Mutating a nanobody against a Lactococcus DUF1934 family protein

The target is a DUF1934 family protein from Lactococcus: MIKITIHNDIRIGTDKDSIHDVFFGEKKENSGKIILLYHNAADEKVLLKCDNKEVSMTRYTKPPTTMRFCTDKKTSFHYEGLGALSVLTKKLVINDKNNEVFLTYQLIQNTLKIGDYRMHVFWQEV

The starting nanobody, numbered sequentially rather than by an antibody scheme: QVQLQESGGGLVQAGESLRLSCAASGGTFSLYSMGWFRQAPGKEREFVASIRGISNSKYAMDFVKGRFTISRDNSKNTLYLQMNSLKPEDTAVYYCAASKDPSGLNVIMSKLYWGQGTQVTVSS

Modelled complex:
């Protein structure tokens, strides 16, 4: 069993907030890729994959929804009720030795920036 | 399950004000992040403003900042949107939304619970 701590710093216009969540789940490692599996606050299964240059987060909705974070291209996904959203990843750091990932990104709807986000994921055996 | 019912929509003249209400039932209201979205004819639903349950931290999009104010009254399980200086481009169906995820209305991927919507029409 693994404890997963997620810290989110959020800025929308001039408003900002910091959010701290703790989940419990499993870690798997396959060919240098780290895979975290947990349930979020809405009891949805979430798969977080970290490899060399990409982080992806899949919520097991019907159908599954996946956000991809990579610095070399803008990515997009469908969000229920809002349609297509774009993710512009500004910084991505995967630190295997310290069991952590840092992401800095923006969410964009059409051409409108919704916000700036910084996410830190940390995991530890428990 | 949380259930949401909006009210307070209607037809108004440009420059006038409206106050929308969203009554919530079926959950612990103070723990939900709540927000308002709107959908104009032929457009996708867009985020307007949100408020976190426990901290009461507020977020609003720049296109409504200074004109729209989100608030909540936990004793009445009710979310409000005060809309001032209304413009024809504010014409839309306004939806109340709730999430159990504290970051769910303006960050990565949470399930949203939706109301049925209330029509706001602003004539020139």
């Amino acid at each position: 069993m693994i404890k997963i701590t997620i810290h989110n710093d959020i800025r929308i216009g001039t408003d900002k907030d910091s959010i701290h969540d703790v989940f419990f789940g499993e870690k798997k490692e396959n060919s240098g890729k780290i895979i975290l599996l947990y349930h979020n606050a809405a009891d949805e299964k979430v798969l977080l994959k970290c490899d060399n240059k990409e982080v992806s987060m899949t919520r097991y909705t019907k159908p599954p929804t996946t956000m991809r974070f990579c610095t070399d291209k803008k990515t997009s996904f469908h969000y229920e009720g809002l349609g297509a959203l774009s993710v512009l990843t500004k910084k991505l750091v995967i630190n295997d030795k310290n069991n952590e990932v840092f992401l800095t990104y923006q969410l964009i709807q059409n051409t409108l920036k919704i916000g700036d986000y910084r996410m830190h994921v940390f995991w530890q055996e428990v | 399950q949380v259930q949401l019912q909006e009210s307070g929509g209607g037809l108004v003249q440009a420059g006038e004000s409206l106050r929308l209400s969203c009554a919530a039932s079926g959950g612990t209201f103070s723990l939900y992040s709540m927000g308002w979205f709107r959908q104009a004819p032929g457009k996708e639903r867009e985020f307007v403003a949100s408020i976190r349950g426990i901290s009461n931290s507020k977020y609003a999009m720049d296109f409504v900042k200074g004109r729209f104010t989100i608030s909540r009254d936990n004793s009445k399980n009710t979310l409000y949107l005060q809309m001032n200086s209304l413009k024809p481009e504010d014409t839309a169906v306004y939806y109340c939304a709730a999430s159990k995820d504290p970051s769910g209305l303006n960050v990565i991927m949470s399930k949203l619970y939706w109301g049925q919507g209330t029509q706001v029409t602003v004539s020139s």

All structures and binding outcomes here are computer predictions, and none comes from an experiment.

Problem: The binder's Arg52, in CDR2, forms a salt bridge with target Asp17 and rests against Ile19. How does a variant with methionine in its place compare with the starting design, our first reference?

Solution: It falls behind in predicted binding. The model cannot place it on the target reliably, perhaps because methionine lacks the charged, hydrogen-bonding tip that arginine offers Asp17.

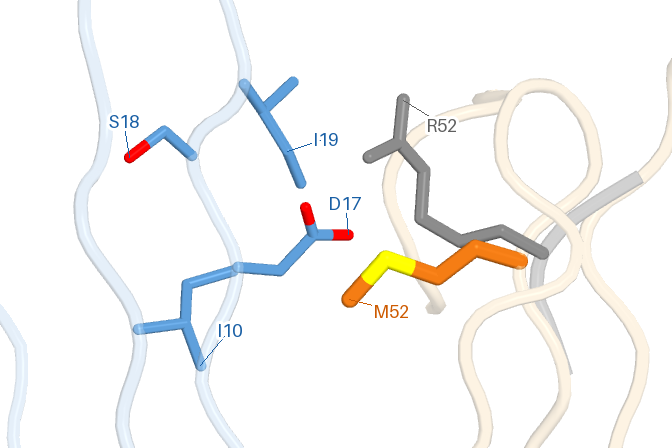
Methionine (orange) in place of Arg52 (gray), overlaid on the reference pose, with target Asp17 and Ile19 in blue. Throughout, dashed lines are the polar contacts of just the one model drawn; a bond that most other predictions lack is treated as absent in the text.

Problem: In CDR3, Lys100 grazes target Ala41, while Met109 lies against target Met57 and makes a backbone hydrogen bond to Arg59. Is binding better with phenylalanine in place of Lys100 and tryptophan in place of Met109?

Solution: No, it is predicted to be worse, and no dependable pose emerges. The rings may be too bulky, but neither mutation can be blamed alone.

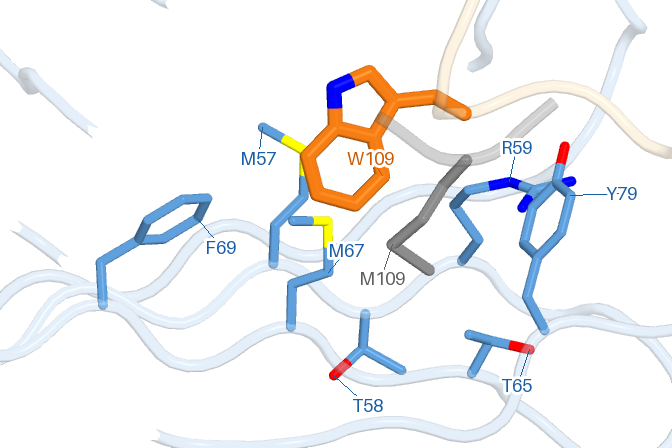
Tryptophan in place of Met109, with target Met57, Arg59 and Met67.

Problem: Tyr59 in CDR2 touches target Ile12, Asp15 and Asp17, hydrogen-bonding to the last. Does arginine in its place make a better, worse or equivalent binder?

Solution: An equivalent one, by prediction, so the reference stays. Arginine keeps only the Ile12 contact, which suggests that the tyrosine's hydrogen bond is dispensable.

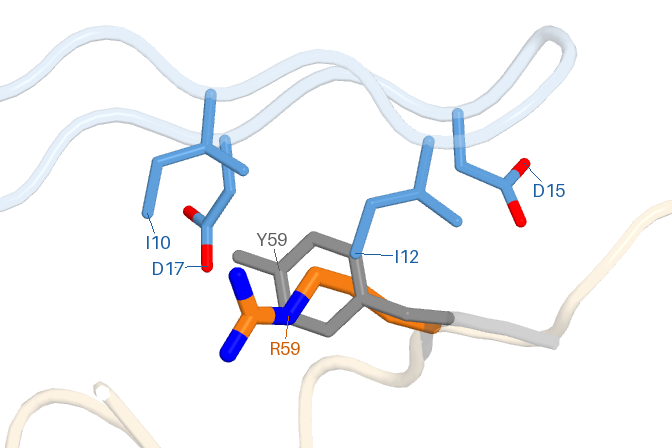
Arginine in place of Tyr59, with target Ile12, Asp15 and Asp17.

Problem: The binder's Leu112, in CDR3, leans on target Tyr79. Determine whether binding rises with phenylalanine in its place.

Solution: No, computed binding stays flat, and leucine is kept. Phenylalanine meets the same tyrosine, so either hydrophobic side chain seems to serve.

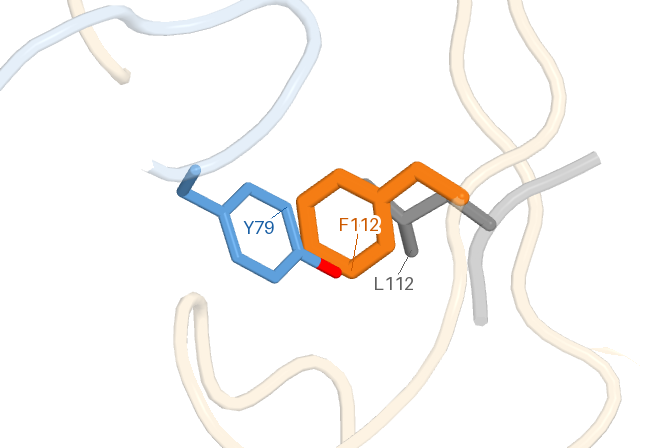
Phenylalanine in place of binder Leu112, with target Tyr79.

Problem: Ser103 in CDR3 sits against target Ile19. Would you expect tyrosine in its place to help the binder engage?

Solution: No, it is expected to hinder engagement. The variant has no convincing placement, possibly because a ring cannot fit where the small serine does.

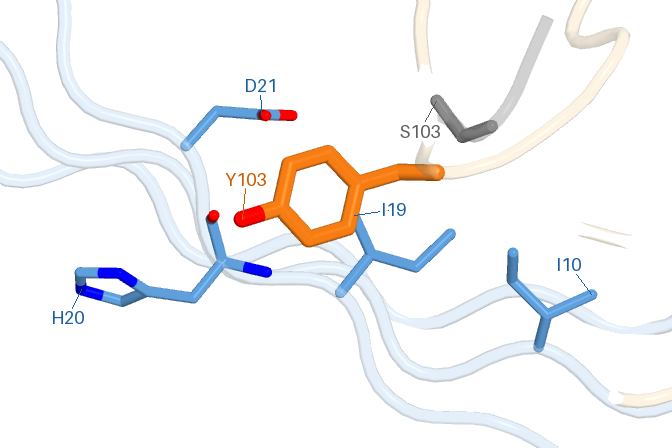
Tyrosine in place of Ser103, overlaid on the reference pose, with target Ile19 and Asp21.

Problem: How does glutamate in place of the binder's Tyr59, which contacts target Ile12, Asp15 and Asp17, stack up against the reference?

Solution: It is predicted to trail. Its pose is uncertain, but repulsion is a plausible cause, since the mutation would put a negative charge beside two aspartates.

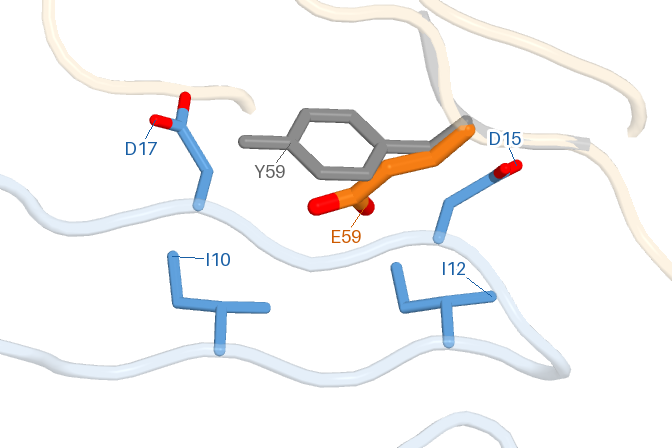
Glutamate in place of Tyr59, overlaid on the reference pose, with target Ile12, Asp15 and Asp17.

Problem: Ile54 in CDR2 has no consistent contact with the target. Is binding better with aspartate in its place, or not?

Solution: Yes, predicted binding is far better, and this variant becomes the reference. Aspartate makes no steady contact either, and the binder's Ile108 loses touch with target Met67. The contacts do not explain the gain.

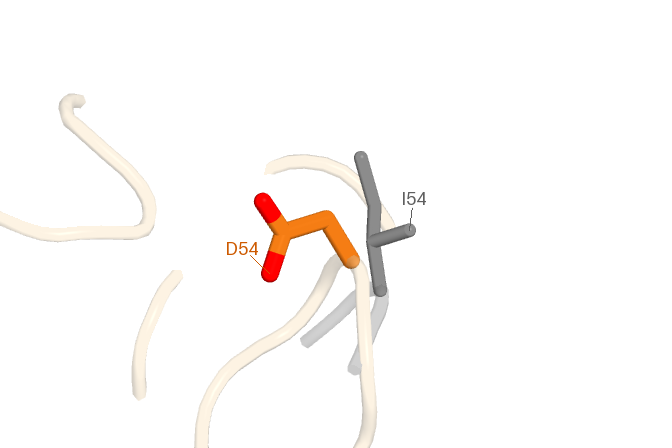
Aspartate in place of Ile54, with no target residue near enough to draw.

Problem: In the new reference, the binder's Arg52 still lies against target Asp17 in a salt bridge. Evaluate tryptophan in its place: better, worse or equivalent?

Solution: Far worse, the model predicts, and it finds no reliable pose. A rigid, neutral ring cannot form the salt bridge and may also crowd the site.

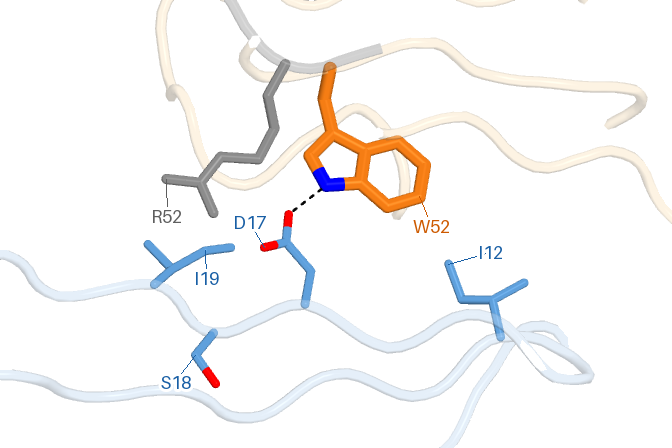
Tryptophan in place of Arg52, with target Asp17, Ser18 and Ile19.

Problem: Determine whether binding rises with phenylalanine in place of the binder's Ser103, the neighbor of target Ile19.

Solution: No, computed binding falls sharply, and the binder's position is left in doubt. As with tyrosine, the likely trouble is too little room, even beside a hydrophobic partner.

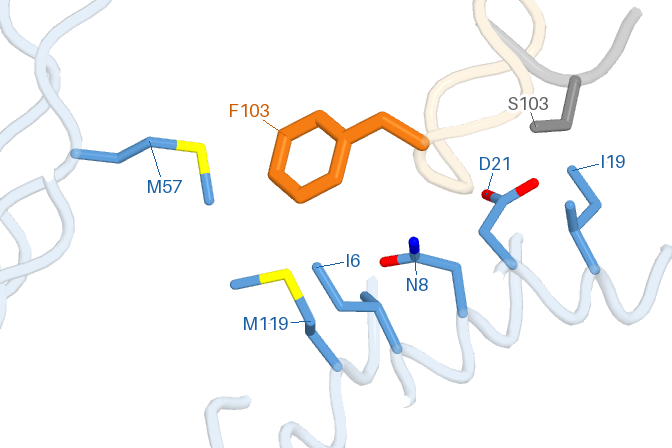
Phenylalanine in place of Ser103, overlaid on the reference pose, with target Asn8, Ile19 and Asp21.

Problem: Would you expect lysine in place of the binder's Arg52, the salt-bridge partner of target Asp17, to help?

Solution: No, the prediction is that it hinders. Lysine keeps the bridge, but in CDR3 Asn106 loses target Ile12 and Tyr117, and Val107 loses target Ile10. Contacts gained elsewhere, with target Gly81, Asp15 and Met67, do not compensate. Charge alone seems insufficient, and arginine's reach and broad tip may matter too.

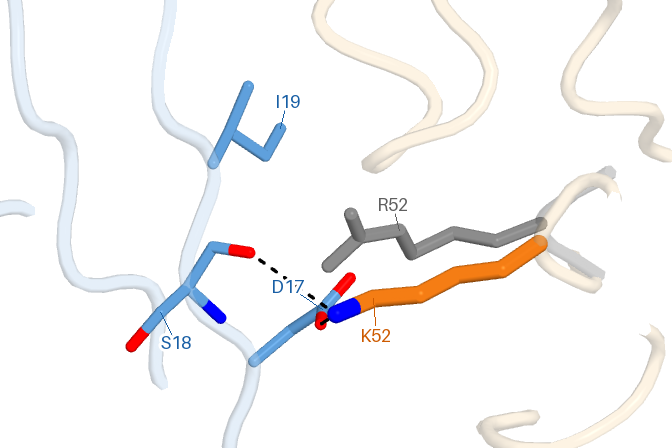
Lysine in place of Arg52, with target Asp17, Ser18 and Ile19.

Problem: With isoleucine in place of that same Arg52, which pairs with target Asp17, where does the variant stand against the reference?

Solution: Behind it, as modelled. Isoleucine settles on target Ile19 and the binder's Tyr59 picks up target Asp15, but this packing apparently cannot replace arginine's hold on Asp17.

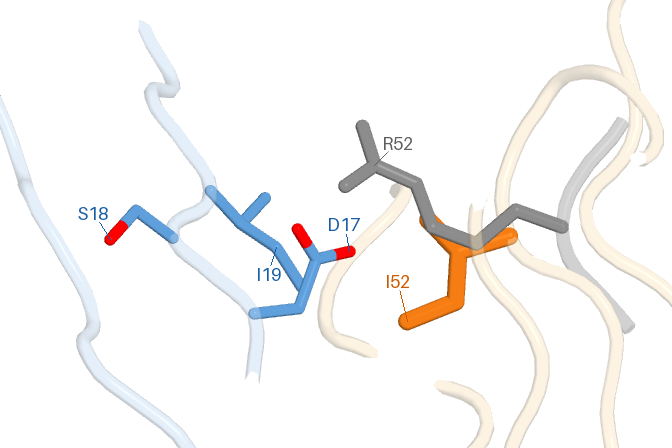
Isoleucine in place of Arg52, with target Asp17, Ser18 and Ile19.

Problem: Ser110 in CDR3 makes a backbone hydrogen bond to target Tyr79. Is binding better with tryptophan in its place?

Solution: No, it is computed to be worse. The bond survives, but the binder's Asn106, Val107 and Ile108 lose contacts with target Tyr117, Ile10 and Tyr79, respectively. The large ring probably shifts the loop.

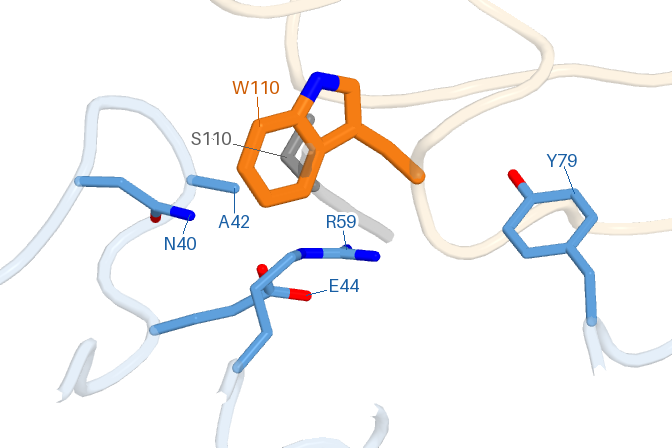
Tryptophan in place of Ser110, with target Asn40, Arg59 and Tyr79.

Problem: Evaluate leucine in place of the binder's Ser110, whose backbone bonds to target Tyr79: better, worse or equivalent?

Solution: A worse binder, by prediction. Leucine keeps that bond, adds a backbone bond to target Arg59 and touches Asn40, while the binder's Arg45 reaches target Gly81. These gains leave the decline unexplained, though the position may prefer something small and polar.

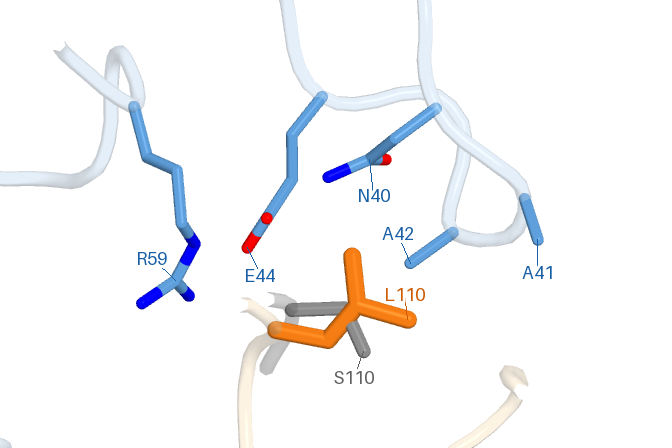
Leucine in place of Ser110, with target Asn40, Glu44 and Arg59.

Problem: In CDR3, Val107 touches target Ile10, and Met109 lies against target Met57 and Met119. Determine whether binding rises with leucine in place of Val107 and asparagine in place of Met109.

Solution: Yes, predicted binding rises greatly, and both mutations join Asp54 in the reference. Leucine reaches target Asn8 as well as Ile10. Asparagine contacts target Arg59 and Met67, hydrogen-bonding to the arginine through backbone and side chain. Elsewhere, Tyr59 gains target Asp15 and Asn106 loses target Ile12. Wider packing and new polar bonds may both help, but their shares cannot be separated.

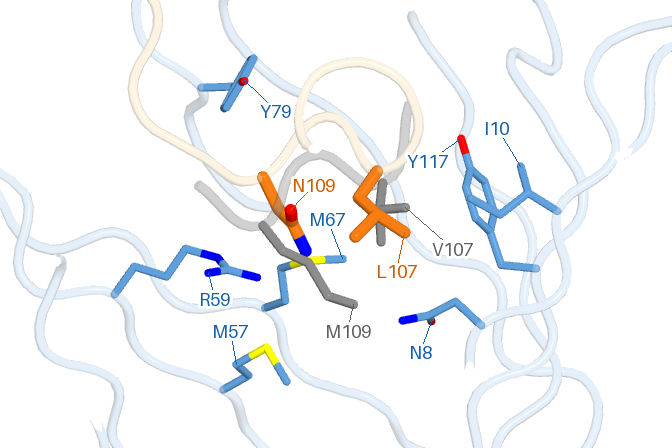
Leucine in place of Val107 and asparagine in place of Met109, with target Asn8, Ile10, Arg59 and Met67.

Problem: The binder's Tyr59 now touches target Ile12, Asp15 and Asp17, with a hydrogen bond to Asp17. Would you expect valine in its place to help?

Solution: Yes, it is expected to help, and it is carried into the reference. Valine keeps the Ile12 and Asp15 contacts. The binder's Ser57 gains a hydrogen bond to target Asp17, and Asp62 one to the backbone of target Thr14, though Phe63 leaves target Leu112. A compact side chain may let its neighbors draw closer.

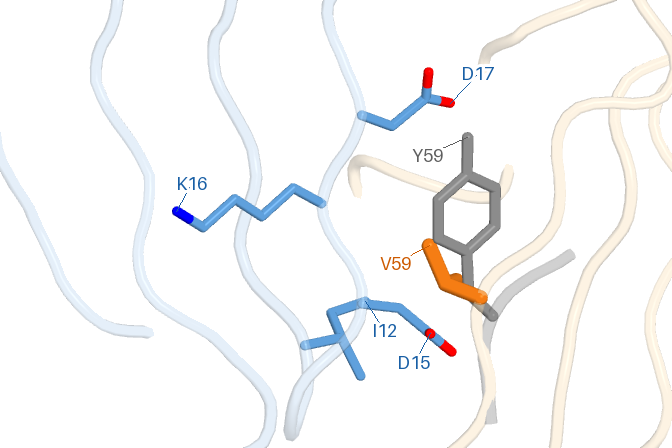
Valine in place of Tyr59, with target Ile12, Asp15 and Asp17.

Problem: The binder's Leu107 contacts target Asn8, Ile10 and Ile19, and its Ile108 contacts target Tyr79 and the target's own Leu107. How does a variant with valine in place of Leu107 and leucine in place of Ile108 compare?

Solution: Roughly level in predicted binding, so neither mutation is kept. Valine meets target Tyr117 instead, while the new leucine adds target Leu82 and Leu85, and a few other contacts shift. A loss at one position may offset a gain at the other.

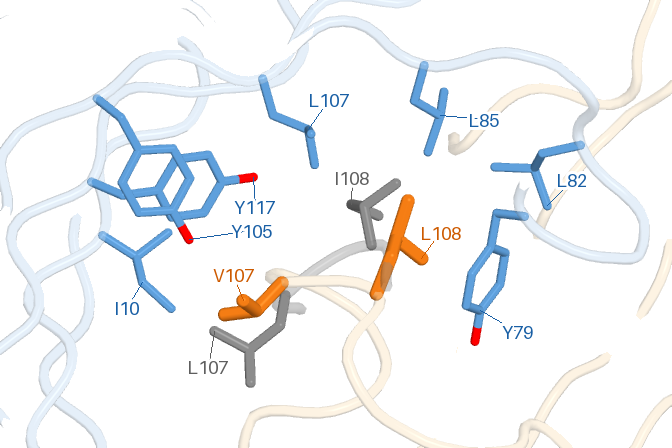
Valine in place of binder Leu107 and leucine in place of Ile108, with target Tyr79, Leu82, Leu85 and Tyr117.

Problem: Is binding better with isoleucine in place of the binder's Leu107, which rests on target Asn8, Ile10 and Ile19?

Solution: No, it is modelled as worse. Isoleucine lies against target Tyr79 and Leu82 instead, Ile108 trades target Tyr79 for Met67 and Tyr105, and Lys100 and Asp101 lose target Ala42 and Ala41. The two side chains are the same size, so shape probably drives this rearrangement.

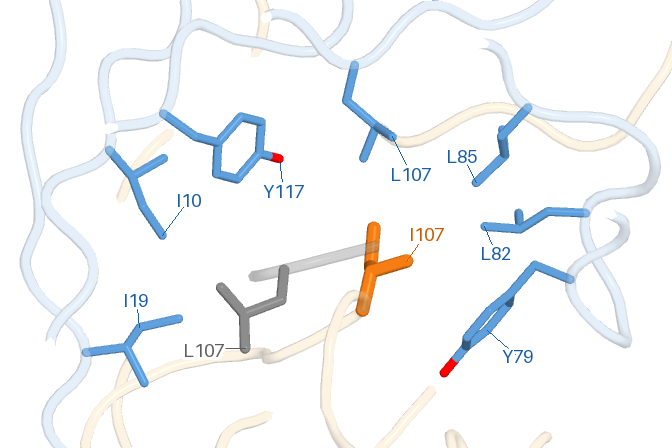
Isoleucine in place of binder Leu107, with target Ile10, Ile19, Tyr79 and Leu82.

Problem: In the current reference, the binder's Asn109 only brushes target Arg59, Met67 and Tyr79. Evaluate histidine in its place: better, worse or equivalent?

Solution: Equivalent, as computed, so asparagine stays. Histidine nestles among target Met57, Met67 and Met119 and hydrogen-bonds to Tyr105. Shifts elsewhere, including the loss of Asp62's bond to target Thr14, may cancel any benefit.

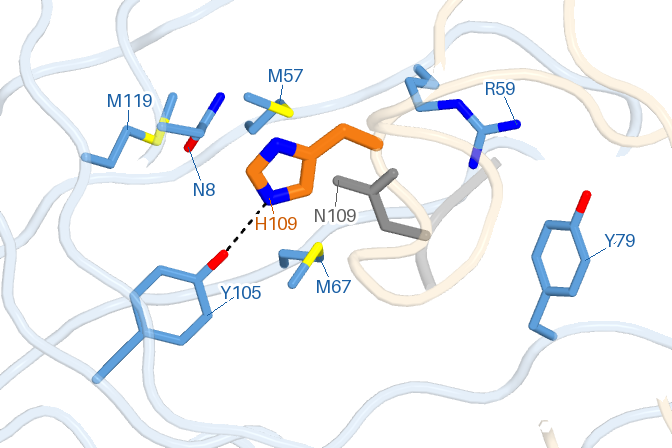
Histidine in place of Asn109, with target Met57, Met67, Tyr105 and Met119.

The best design overall carries aspartate in place of Ile54, valine in place of Tyr59, leucine in place of Val107 and asparagine in place of Met109. It is predicted to bind far better than the start, with a confidently modelled interface.

Its sequence is: QVQLQESGGGLVQAGESLRLSCAASGGTFSLYSMGWFRQAPGKEREFVASIRGDSNSKVAMDFVKGRFTISRDNSKNTLYLQMNSLKPEDTAVYYCAASKDPSGLNLINSKLYWGQGTQVTVSS

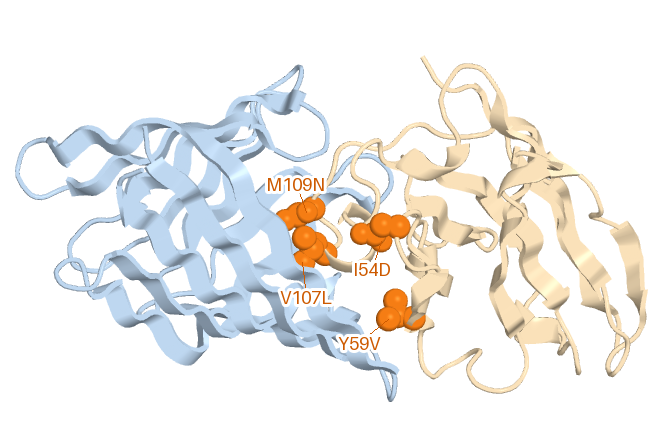
The final complex, with the target pale blue, the binder pale orange and the mutated side chains as orange spheres.

The predictions favor a binder that meets the target's acidic Asp15 and Asp17 with charged and polar partners. Arg52 forms a salt bridge with Asp17, supported by hydrogen bonds from Ser57 and Asn106, and framework Lys65 pairs with Asp15. At binder position 59, beside target Ile12, compact hydrophobic valine is preferred. Aspartate at 54 is strongly favored, although it has no steady target contact.

They also favor hydrophobic packing from CDR3, with leucine at 107 against target Asn8, Ile10 and Ile19, and with Ile108 and either leucine or phenylalanine at 112 against target Tyr79. Position 109 accepts asparagine or histidine. Framework Phe37 and Arg45 cover target Leu82, and Met61 covers target Leu112 and Ile114, though no variant tests these positions.

The changes to avoid, by these predictions, are replacing the binder's Arg52, even with lysine, and putting glutamate at 59, isoleucine at 107, an aromatic ring at 103 or a bulky hydrophobic side chain at 110. At those last two positions, serine fares best among the residues tried.